# Nanobody variants against a Rieske domain-containing protein

The surface covered by this nanobody consists mostly of β-strands, together with the adjoining N-terminus, on a Rieske domain-containing protein from the Terrabacteria group. It mixes hydrophobic side chains with polar and charged ones.

Target sequence: MALQFACKVSDLDAGEATCVTLPDGDGKAIKVAVVRDSDGIFHAIGDTCSHGDVPLSEGDVEDGTIECWGHGAQFDLETGQPTLPATEPVPVYELTLDGDDVLVDVDASK

Starting nanobody (VHH) sequence: EVQLLESGGGEVQPGGSLRLSCAASGFISEFDMSSWYRQAPGKQREWVSHIEISGDIYYAESVKGRFTISRDNAKNTLYLQMSSLRAEDTAVYYCARERNVNGPDDFVWGQGTLVTVKP

Modelled complex:
């Protein structure tokens, strides 16, 4: 799947996140956490916490991470790498801004 | 079970117009998001346009100003009006509906309709 519309830049202030659902190249629904970090930089990661299956988009954004509300695992927004108790990374998806459009490619994970 | 059927594809000259339809059968939810995607031979499937349940409409940059998405909820039909067609618009066009009701999200896809813009 090429880049596709996820949300508007204006939908999120710094420190906010939202969940969007996008089809992958096989037509399967992928839940993506679109996160605007505290510096205003946009990231796209898998929305499912690898430890507890809770939505990461509902977590706390700070210092280049998002904290899962389930058991407090933090995920690096650039790499998807967790802190304990999570042990498995989450996908980080390619994201591009085009004016006020946030575009994501769910088949191009980092 | 919802089934989607695209129609209206065919051969057209550059600069021509076509109107695609996507008829839905079965049970349709008013909260579904409706989308068009396309896949050219040897290319990845790409998003073309979608219309949200709110009526908000979005287009890929490559089709802005040339394509118009619309829906007729009384007929359970999604449309894509294509104008100023170019060779790069040649593709199989798919409609999709996102279901977000009481369970995991999923997409329902049609089988596609071929649009060929002649050289």
């Amino acid at each position: 799947m090429a880049l596709q519309f996820a949300c508007k830049v204006s939908d999120l202030d710094a420190g906010e996140a939202t969940c969007v659902t996008l089809p992958d190249g096989d037509g399967k629904a992928i839940k993506v956490a679109v996160v605007r970090d505290s510096d205003g930089i946009f990231h796209a990661i898998g929305d499912t916490c690898s430890h507890g299956d809770v939505p990461l988009s509902e977590g706390d954004v700070e210092d280049g991470t998002i904290e899962c509300w389930g058991h407090g695992a933090q995920f690096d927004l650039e790499t998807g790498q967790p802190t304990l108790p999570a042990t498995e990374p989450v996908p980080v998806y390619e994201l591009t801004l085009d004016g006020d459009d946030v575009l994501v490619d769910v088949d191009a994970s980092k | 079970e919802v089934q989607l059927l695209e129609s209206g594809g065919g051969e057209v000259q550059p600069g021509g117009s076509l109107r695609l339809s996507c008829a839905a059968s079965g049970f349709i939810s008013e909260f579904d998001m409706s989308s068009w995607y396309r896949q050219a031979p040897g290319k990845q499937r790409e998003w073309v346009s979608h219309i949200e349940i709110s009526g908000d409409i979005y287009y890929a940059e490559s089709v802005k100003g040339r394509f118009t998405i619309s829906r007729d909820n009384a007929k359970n039909t999604l449309y894509l009006q294509m104008s100023s067609l170019r060779a790069e618009d040649t593709a199989v066009y798919y409609c999709a509906r996102e279901r977000n009701v009481n369970g995991p999200d999923d997409f329902v896809w049609g089988q596609g309709t071929l649009v060929t813009v002649k050289p």

Numbering is sequential along each chain and follows no antibody scheme. At the start, the binder's Y37, R45 and W47 cover target M1, Q4, F5 and P23, while H50 and Y58 of CDR2 also meet target F5. Binder D105 and F107 of CDR3, with framework W109, lie along the target segment from T21 to K31.

Each step applies one or more mutations to the incumbent, the best design so far. All structures, and all gains, losses and ties in binding, are computational estimates rather than measurements.

## CDR2 and the base of CDR3

Step 1 introduces Y58N in CDR2, where the tyrosine rests against target F5 and K8. With this mutation, binding is expected to increase greatly relative to the starting design. The asparagine stays in contact with target F5 and forms a hydrogen bond to K8. A compact, neutral amide plausibly suits this spot beside a lysine better than a large ring does. Y58N is carried forward.

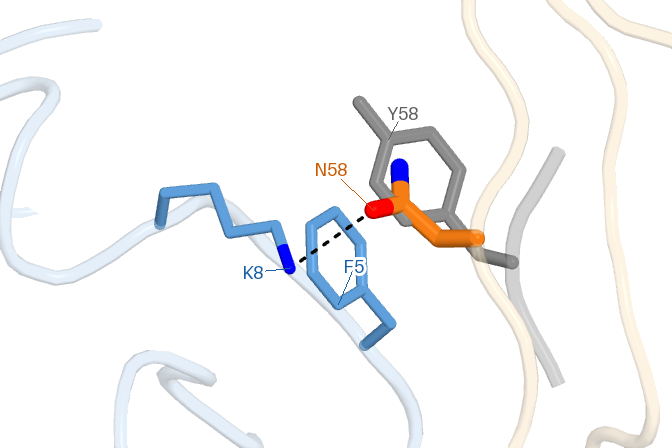
Y58N beside target F5 and K8, with the old side chain in gray, the new one in orange and target residues in blue. Here and below, any dashes link polar atoms that lie close in one sampled model; the description keeps to bonds found in a majority of the models.

Step 2 makes E98L in CDR3, replacing a glutamate that lies against target T21. The variant is predicted to show stronger binding than the incumbent. Leucine meets the same threonine, probably without the cost of partly burying a charge. Elsewhere, binder Q44 gains a hydrogen bond to the backbone of target A2, while binder N58 loses its bond to target K8, so that bond may not be the main benefit of asparagine. The incumbent becomes Y58N/E98L.

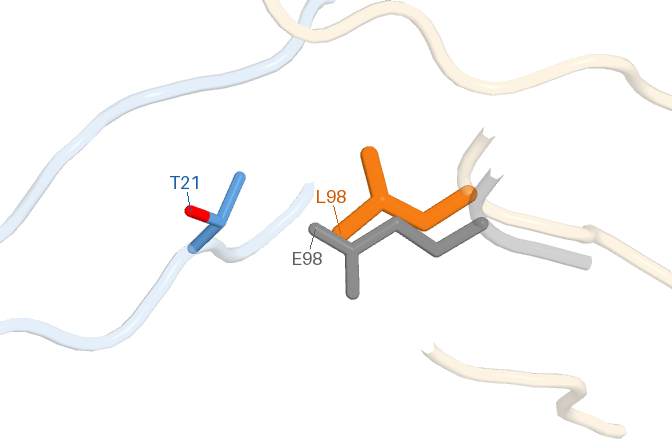
E98L beside target T21.

## CDR3 near target A29 and K31, with the CDR2 contact

Step 3 tests D106E at a CDR3 aspartate that only grazes target A29. What this does to predicted binding is essentially nothing. The longer glutamate makes the same marginal contact, and the incumbent stays.

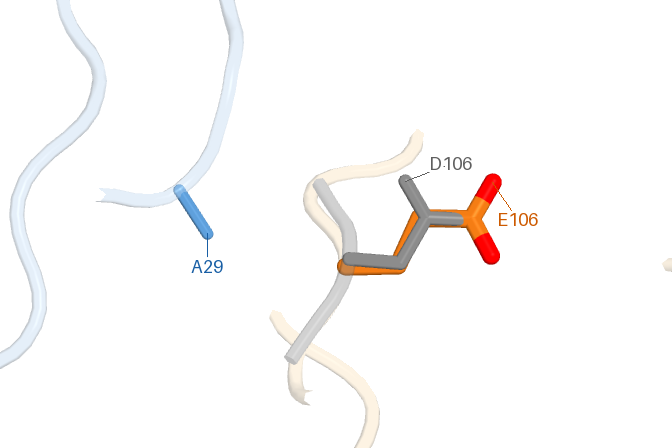
D106E near target A29.

Step 4, D105Y, replaces an aspartate that, in the incumbent, lies against target K31 and forms a salt bridge with it. The variant is classed as preserving computed affinity. Tyrosine contacts target T21 and K31 and hydrogen-bonds to T21, while binder D106 gains a bond to the backbone of target A29. These interactions may offset the lost salt bridge, but the mutation is not kept.

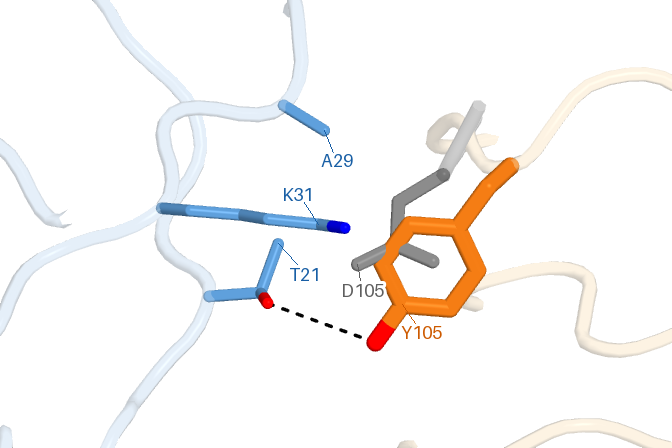
D105Y with target T21, A29 and K31.

Step 5 returns to the aspartate at the edge of target A29 with D106Y. In short, the prediction is no change in binding. Even the large ring only brushes the alanine, and binder D105 loses its close fit against target K31 at no evident cost. The incumbent is unchanged.

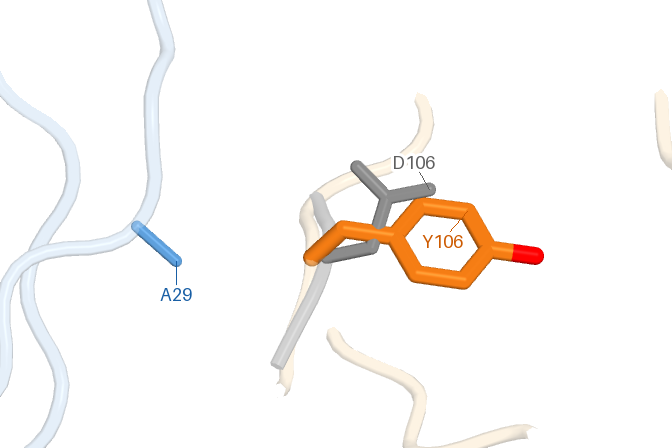
D106Y near target A29.

Step 6 combines N58F/D106V, altering the asparagine against target F5 and the aspartate near target A29. Against the target, this form is predicted to perform worse than the incumbent. Phenylalanine contacts target F5 and K8, much as the original tyrosine does, and valine has no persistent partner. The return of a ring at position 58 is a plausible cause, although this step alone cannot separate the mutations. Neither is retained.

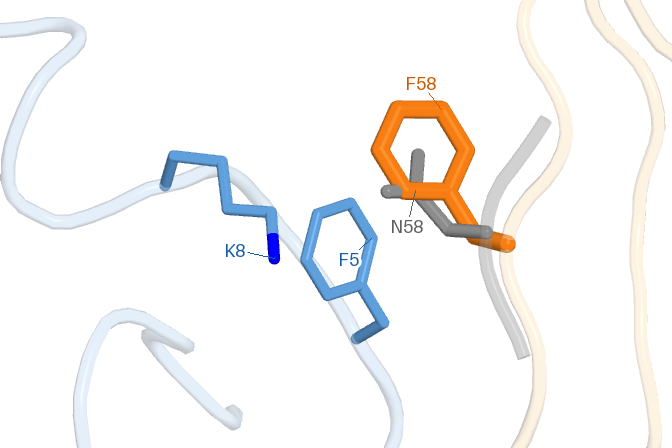
N58F beside target F5 and K8.

Step 7 applies D106V alone to the aspartate that skims target A29. Binding is expected to stay level with the incumbent, which remains in place. Valine touches the alanine only lightly, binder N58 regains its hydrogen bond to target K8, and binder D105 loosens against target K31. Because valine is tolerated by itself, the loss in step 6 points to N58F.

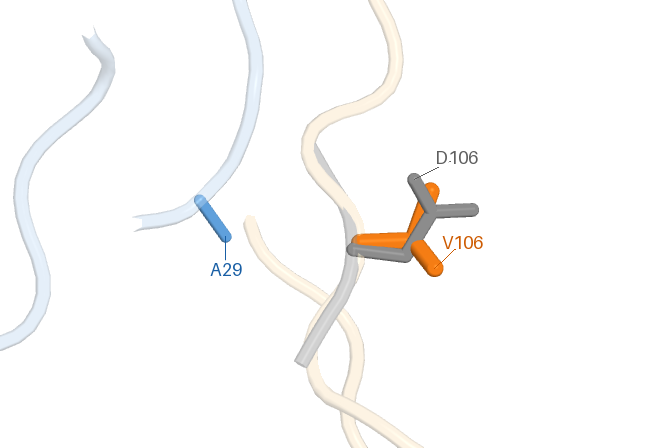
D106V near target A29.

Step 8 makes G103A at a CDR3 glycine with no lasting target contact. The variant is predicted to show binding on par with the incumbent. Alanine likewise finds no partner, and binder D105 again loses its close fit to target K31. The added methyl group appears to be tolerated, but is not adopted.

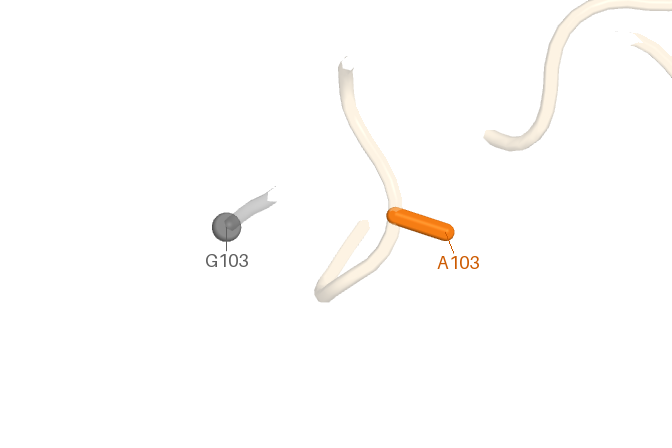
G103A, with the old binder laid onto the new pose and no target residue close enough to draw.

Step 9 pairs N58D/L98Y, at residues that touch target F5 and T21, respectively. The modelled effect is to reduce binding sharply. Aspartate keeps the F5 contact and forms a salt bridge with target K8, but also sits near the like charge of target D101. Tyrosine still meets target T21, while binder Q44 loses its bond to target A2 and binder D105 its packing against target K31. Repulsion at position 58, excess bulk at 98, or both could be responsible. The pair is rejected, and shows that a new salt bridge does not guarantee a better design.

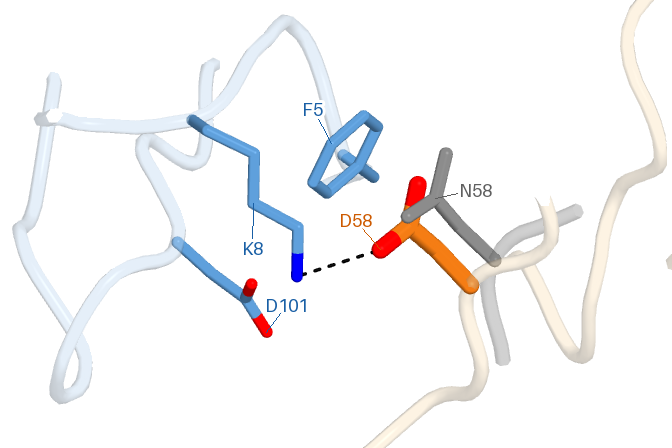
N58D with target F5, K8 and D101.

## The patch around target P23 and the binder's loops

Step 10 introduces F107I in CDR3, where phenylalanine spreads across target T21, L22, P23 and A29. The variant is predicted to be affinity-preserving. Isoleucine reaches only P23 and A29 of this patch, and binder Q44 loses its bond to target A2. A smaller hydrophobic side chain therefore seems sufficient, although the incumbent keeps F107.

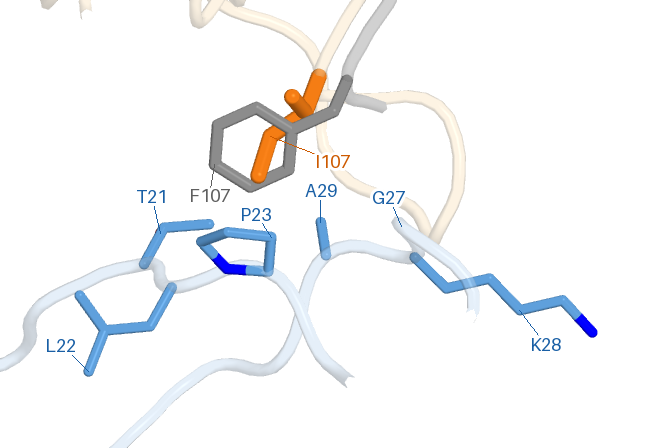
F107I with target T21, L22, P23, G27, K28 and A29.

Step 11, F107T, replaces the same ring over target T21, L22, P23 and A29. The short version is that much worse binding is predicted. Threonine instead lies against target G27 and hydrogen-bonds to its backbone, and the nanobody adopts a different pose. Comparison with isoleucine suggests that threonine offers too little nonpolar surface to hold the patch. The mutation is discarded.

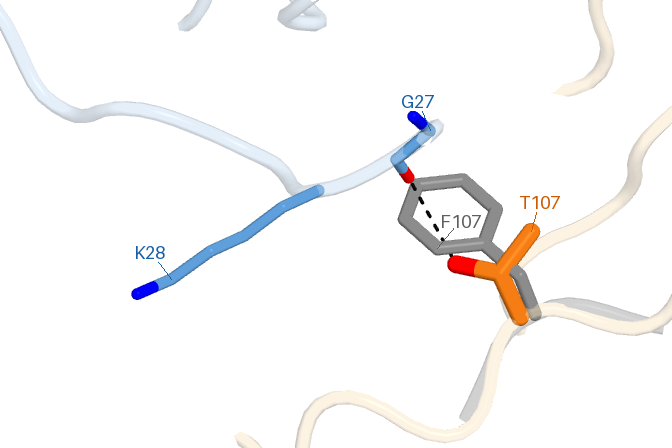
F107T near target G27 and K28, with the old binder laid onto the new pose.

Step 12 makes S29G in CDR1, at a serine that does not steadily engage the target. This form performs on a par with the incumbent in the prediction. Glycine also stays out of contact, and the loosening of binder D105 against target K31 again has no apparent consequence. Serine is retained.

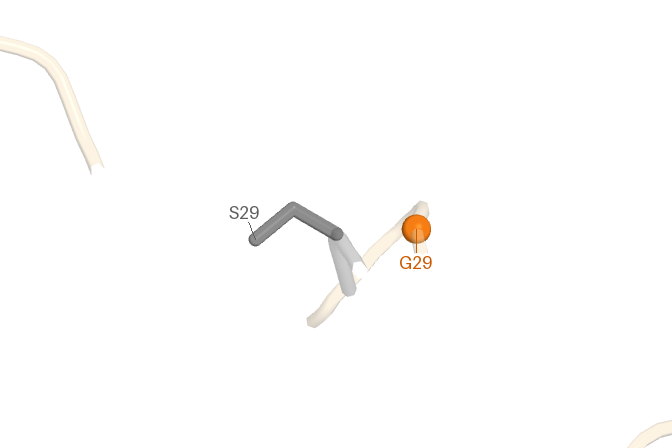
S29G, with no target residue close enough to draw.

Step 13, D105S, replaces the aspartate that forms a salt bridge with target K31. Once this mutation is made, binding is expected to remain level with the incumbent. Serine makes only glancing contact with target A29 and K31, which suggests that the salt bridge contributes little net benefit, as is common for charge pairs exposed to water. The incumbent stands.

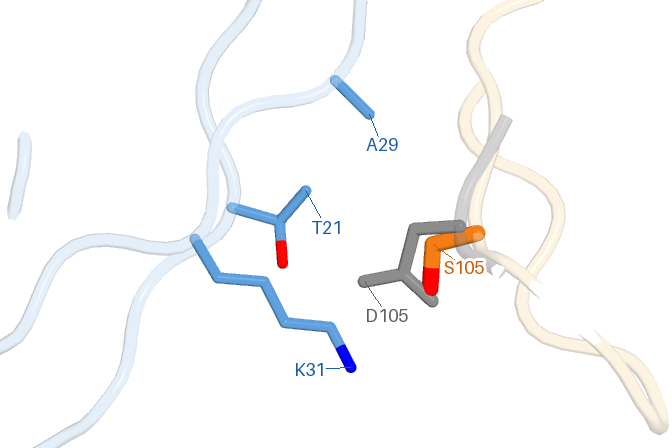
D105S with target T21, A29 and K31.

Step 14 tests N102G at a CDR3 asparagine without a stable partner on the target. The variant is predicted to bind about as well as the incumbent. Glycine makes no lasting contact either, so the side chain appears dispensable for the interface. The mutation is not carried forward.

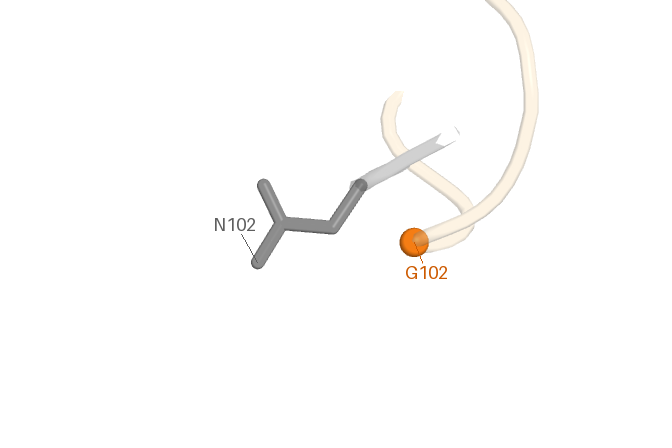
N102G, with no target residue near enough to be shown.

## Contacts around target F5 and T21

Step 15 combines N58M/F107I, changing the asparagine against target F5 and the ring over target T21, L22, P23 and A29. What the pair does to modelled binding is reduce it greatly. Methionine contacts target F5, D101 and L103, and isoleucine contacts target T21, P23 and A29. The pose shifts: binder Y37 and R45 leave target M1, binder Q44 loses its bond to target A2, and Q44 and R45 settle against target G25. Since F107I alone is neutral, methionine is the likelier cause, either by itself or in combination with it. Neither mutation is kept.

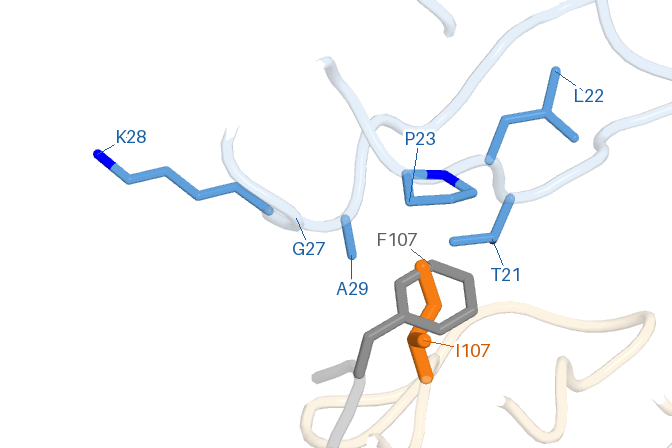
F107I from the double variant, with target T21, L22, P23, G27, K28 and A29.

Step 16 makes the single mutation N58I at the contact with target F5. The variant is classed as lowering computed affinity and is set aside. Isoleucine still touches F5, so the contacts alone do not explain the loss. It is close to asparagine in size but cannot form side-chain hydrogen bonds, which suggests that polarity matters here as well as compactness.

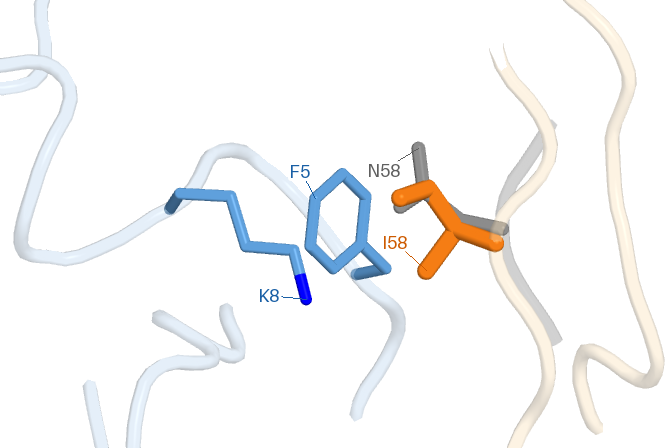
N58I beside target F5 and K8.

Step 17 introduces M33K/D105E. The CDR1 methionine only brushes target T21, and the CDR3 aspartate pairs with target K31. Against the target, this form is predicted to perform better than the incumbent. Lysine hydrogen-bonds to the backbone of target T21, and glutamate bonds to the same residue in place of the salt bridge. Polar contacts converging on this threonine may explain the gain, although neither mutation is tested alone. Both join Y58N/E98L in the incumbent.

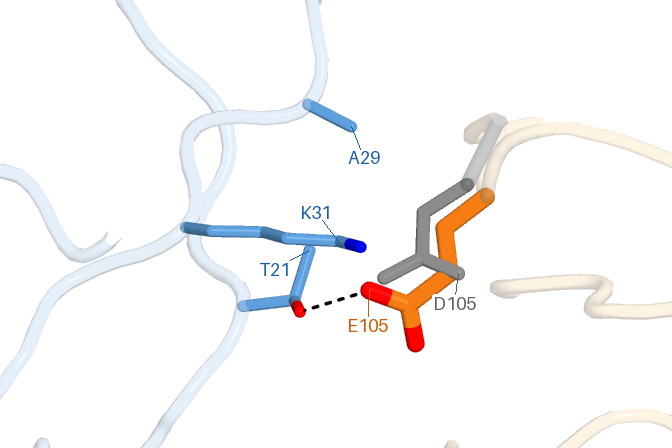
D105E with target T21, A29 and K31.

Step 18, L98V, shortens the side chain resting on target T21. In brief, worse binding is expected. Valine has no steady contact with the target, and a restored hydrogen bond from binder N58 to target K8 does not compensate. Position 98 apparently needs reach as well as nonpolar character, and leucine stays.

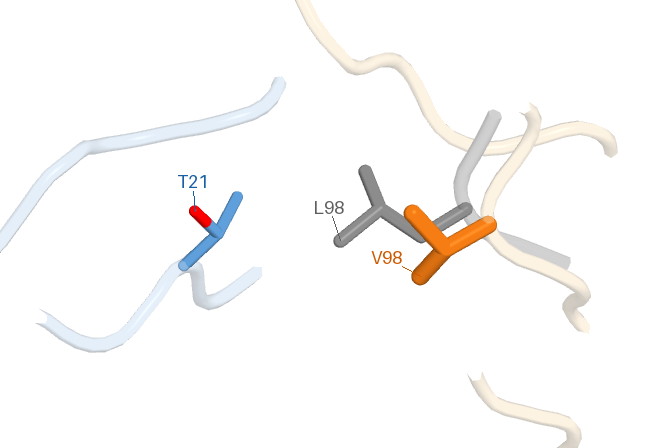
L98V near target T21.

Step 19 applies F107S to the phenylalanine covering target T21, L22, P23 and A29. Binding is expected to decrease greatly relative to the incumbent. Serine touches target A29 and hydrogen-bonds to the backbone of target G27. The other CDR3 contacts rearrange: binder L98 moves from target T21 to P23, and binder R99 and N100 form hydrogen bonds with T21 as E105 loses its own. As with threonine, new polar contacts seem unable to replace hydrophobic coverage, and the mutation is rejected.

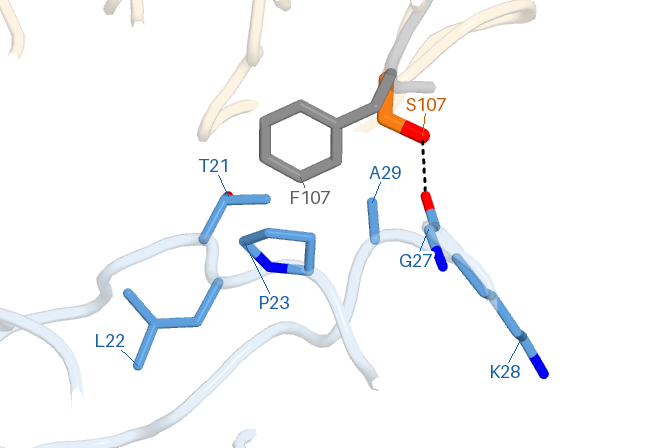
F107S with target T21, L22, P23, G27, K28 and A29.

## The interface as a whole

The highest-ranked variant in the series is M33K/Y58N/E98L/D105E. It is predicted to bind far better than the starting design, and its interface is modelled with confidence.

Final sequence: EVQLLESGGGEVQPGGSLRLSCAASGFISEFDKSSWYRQAPGKQREWVSHIEISGDINYAESVKGRFTISRDNAKNTLYLQMSSLRAEDTAVYYCARLRNVNGPEDFVWGQGTLVTVKP

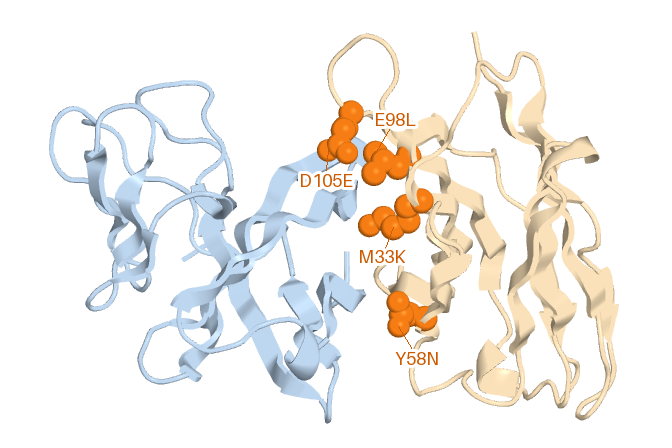
The final complex, with the target in pale blue, the binder in pale orange and the side chains that differ from the start as orange spheres.

The predictions favor a binder that covers the patch around target P23 and A29 with a substantial hydrophobic side chain at position 107, either phenylalanine or isoleucine. Beside target F5 and K8, they favor a compact, neutral, polar residue at binder position 58, where asparagine is the best of those tried. At target T21, they favor leucine at binder position 98, together with the hydrogen-bonding pair K33 and E105.

Binder Y37, Q44, R45, W47, H50 and W109 complete the interface around the target's N-terminal residues, P23 and G27, but their preferences are untested. So is the effect of binder E61, which lies near the like charge of target D101. The single mutations tried at binder positions 29, 102, 103, 105 and 106 make little predicted difference. The choices to avoid, according to the predictions, are small polar residues at 107, glutamate or a side chain as short as valine at 98, and aromatic or hydrophobic residues at 58, where a negative charge is also suspect.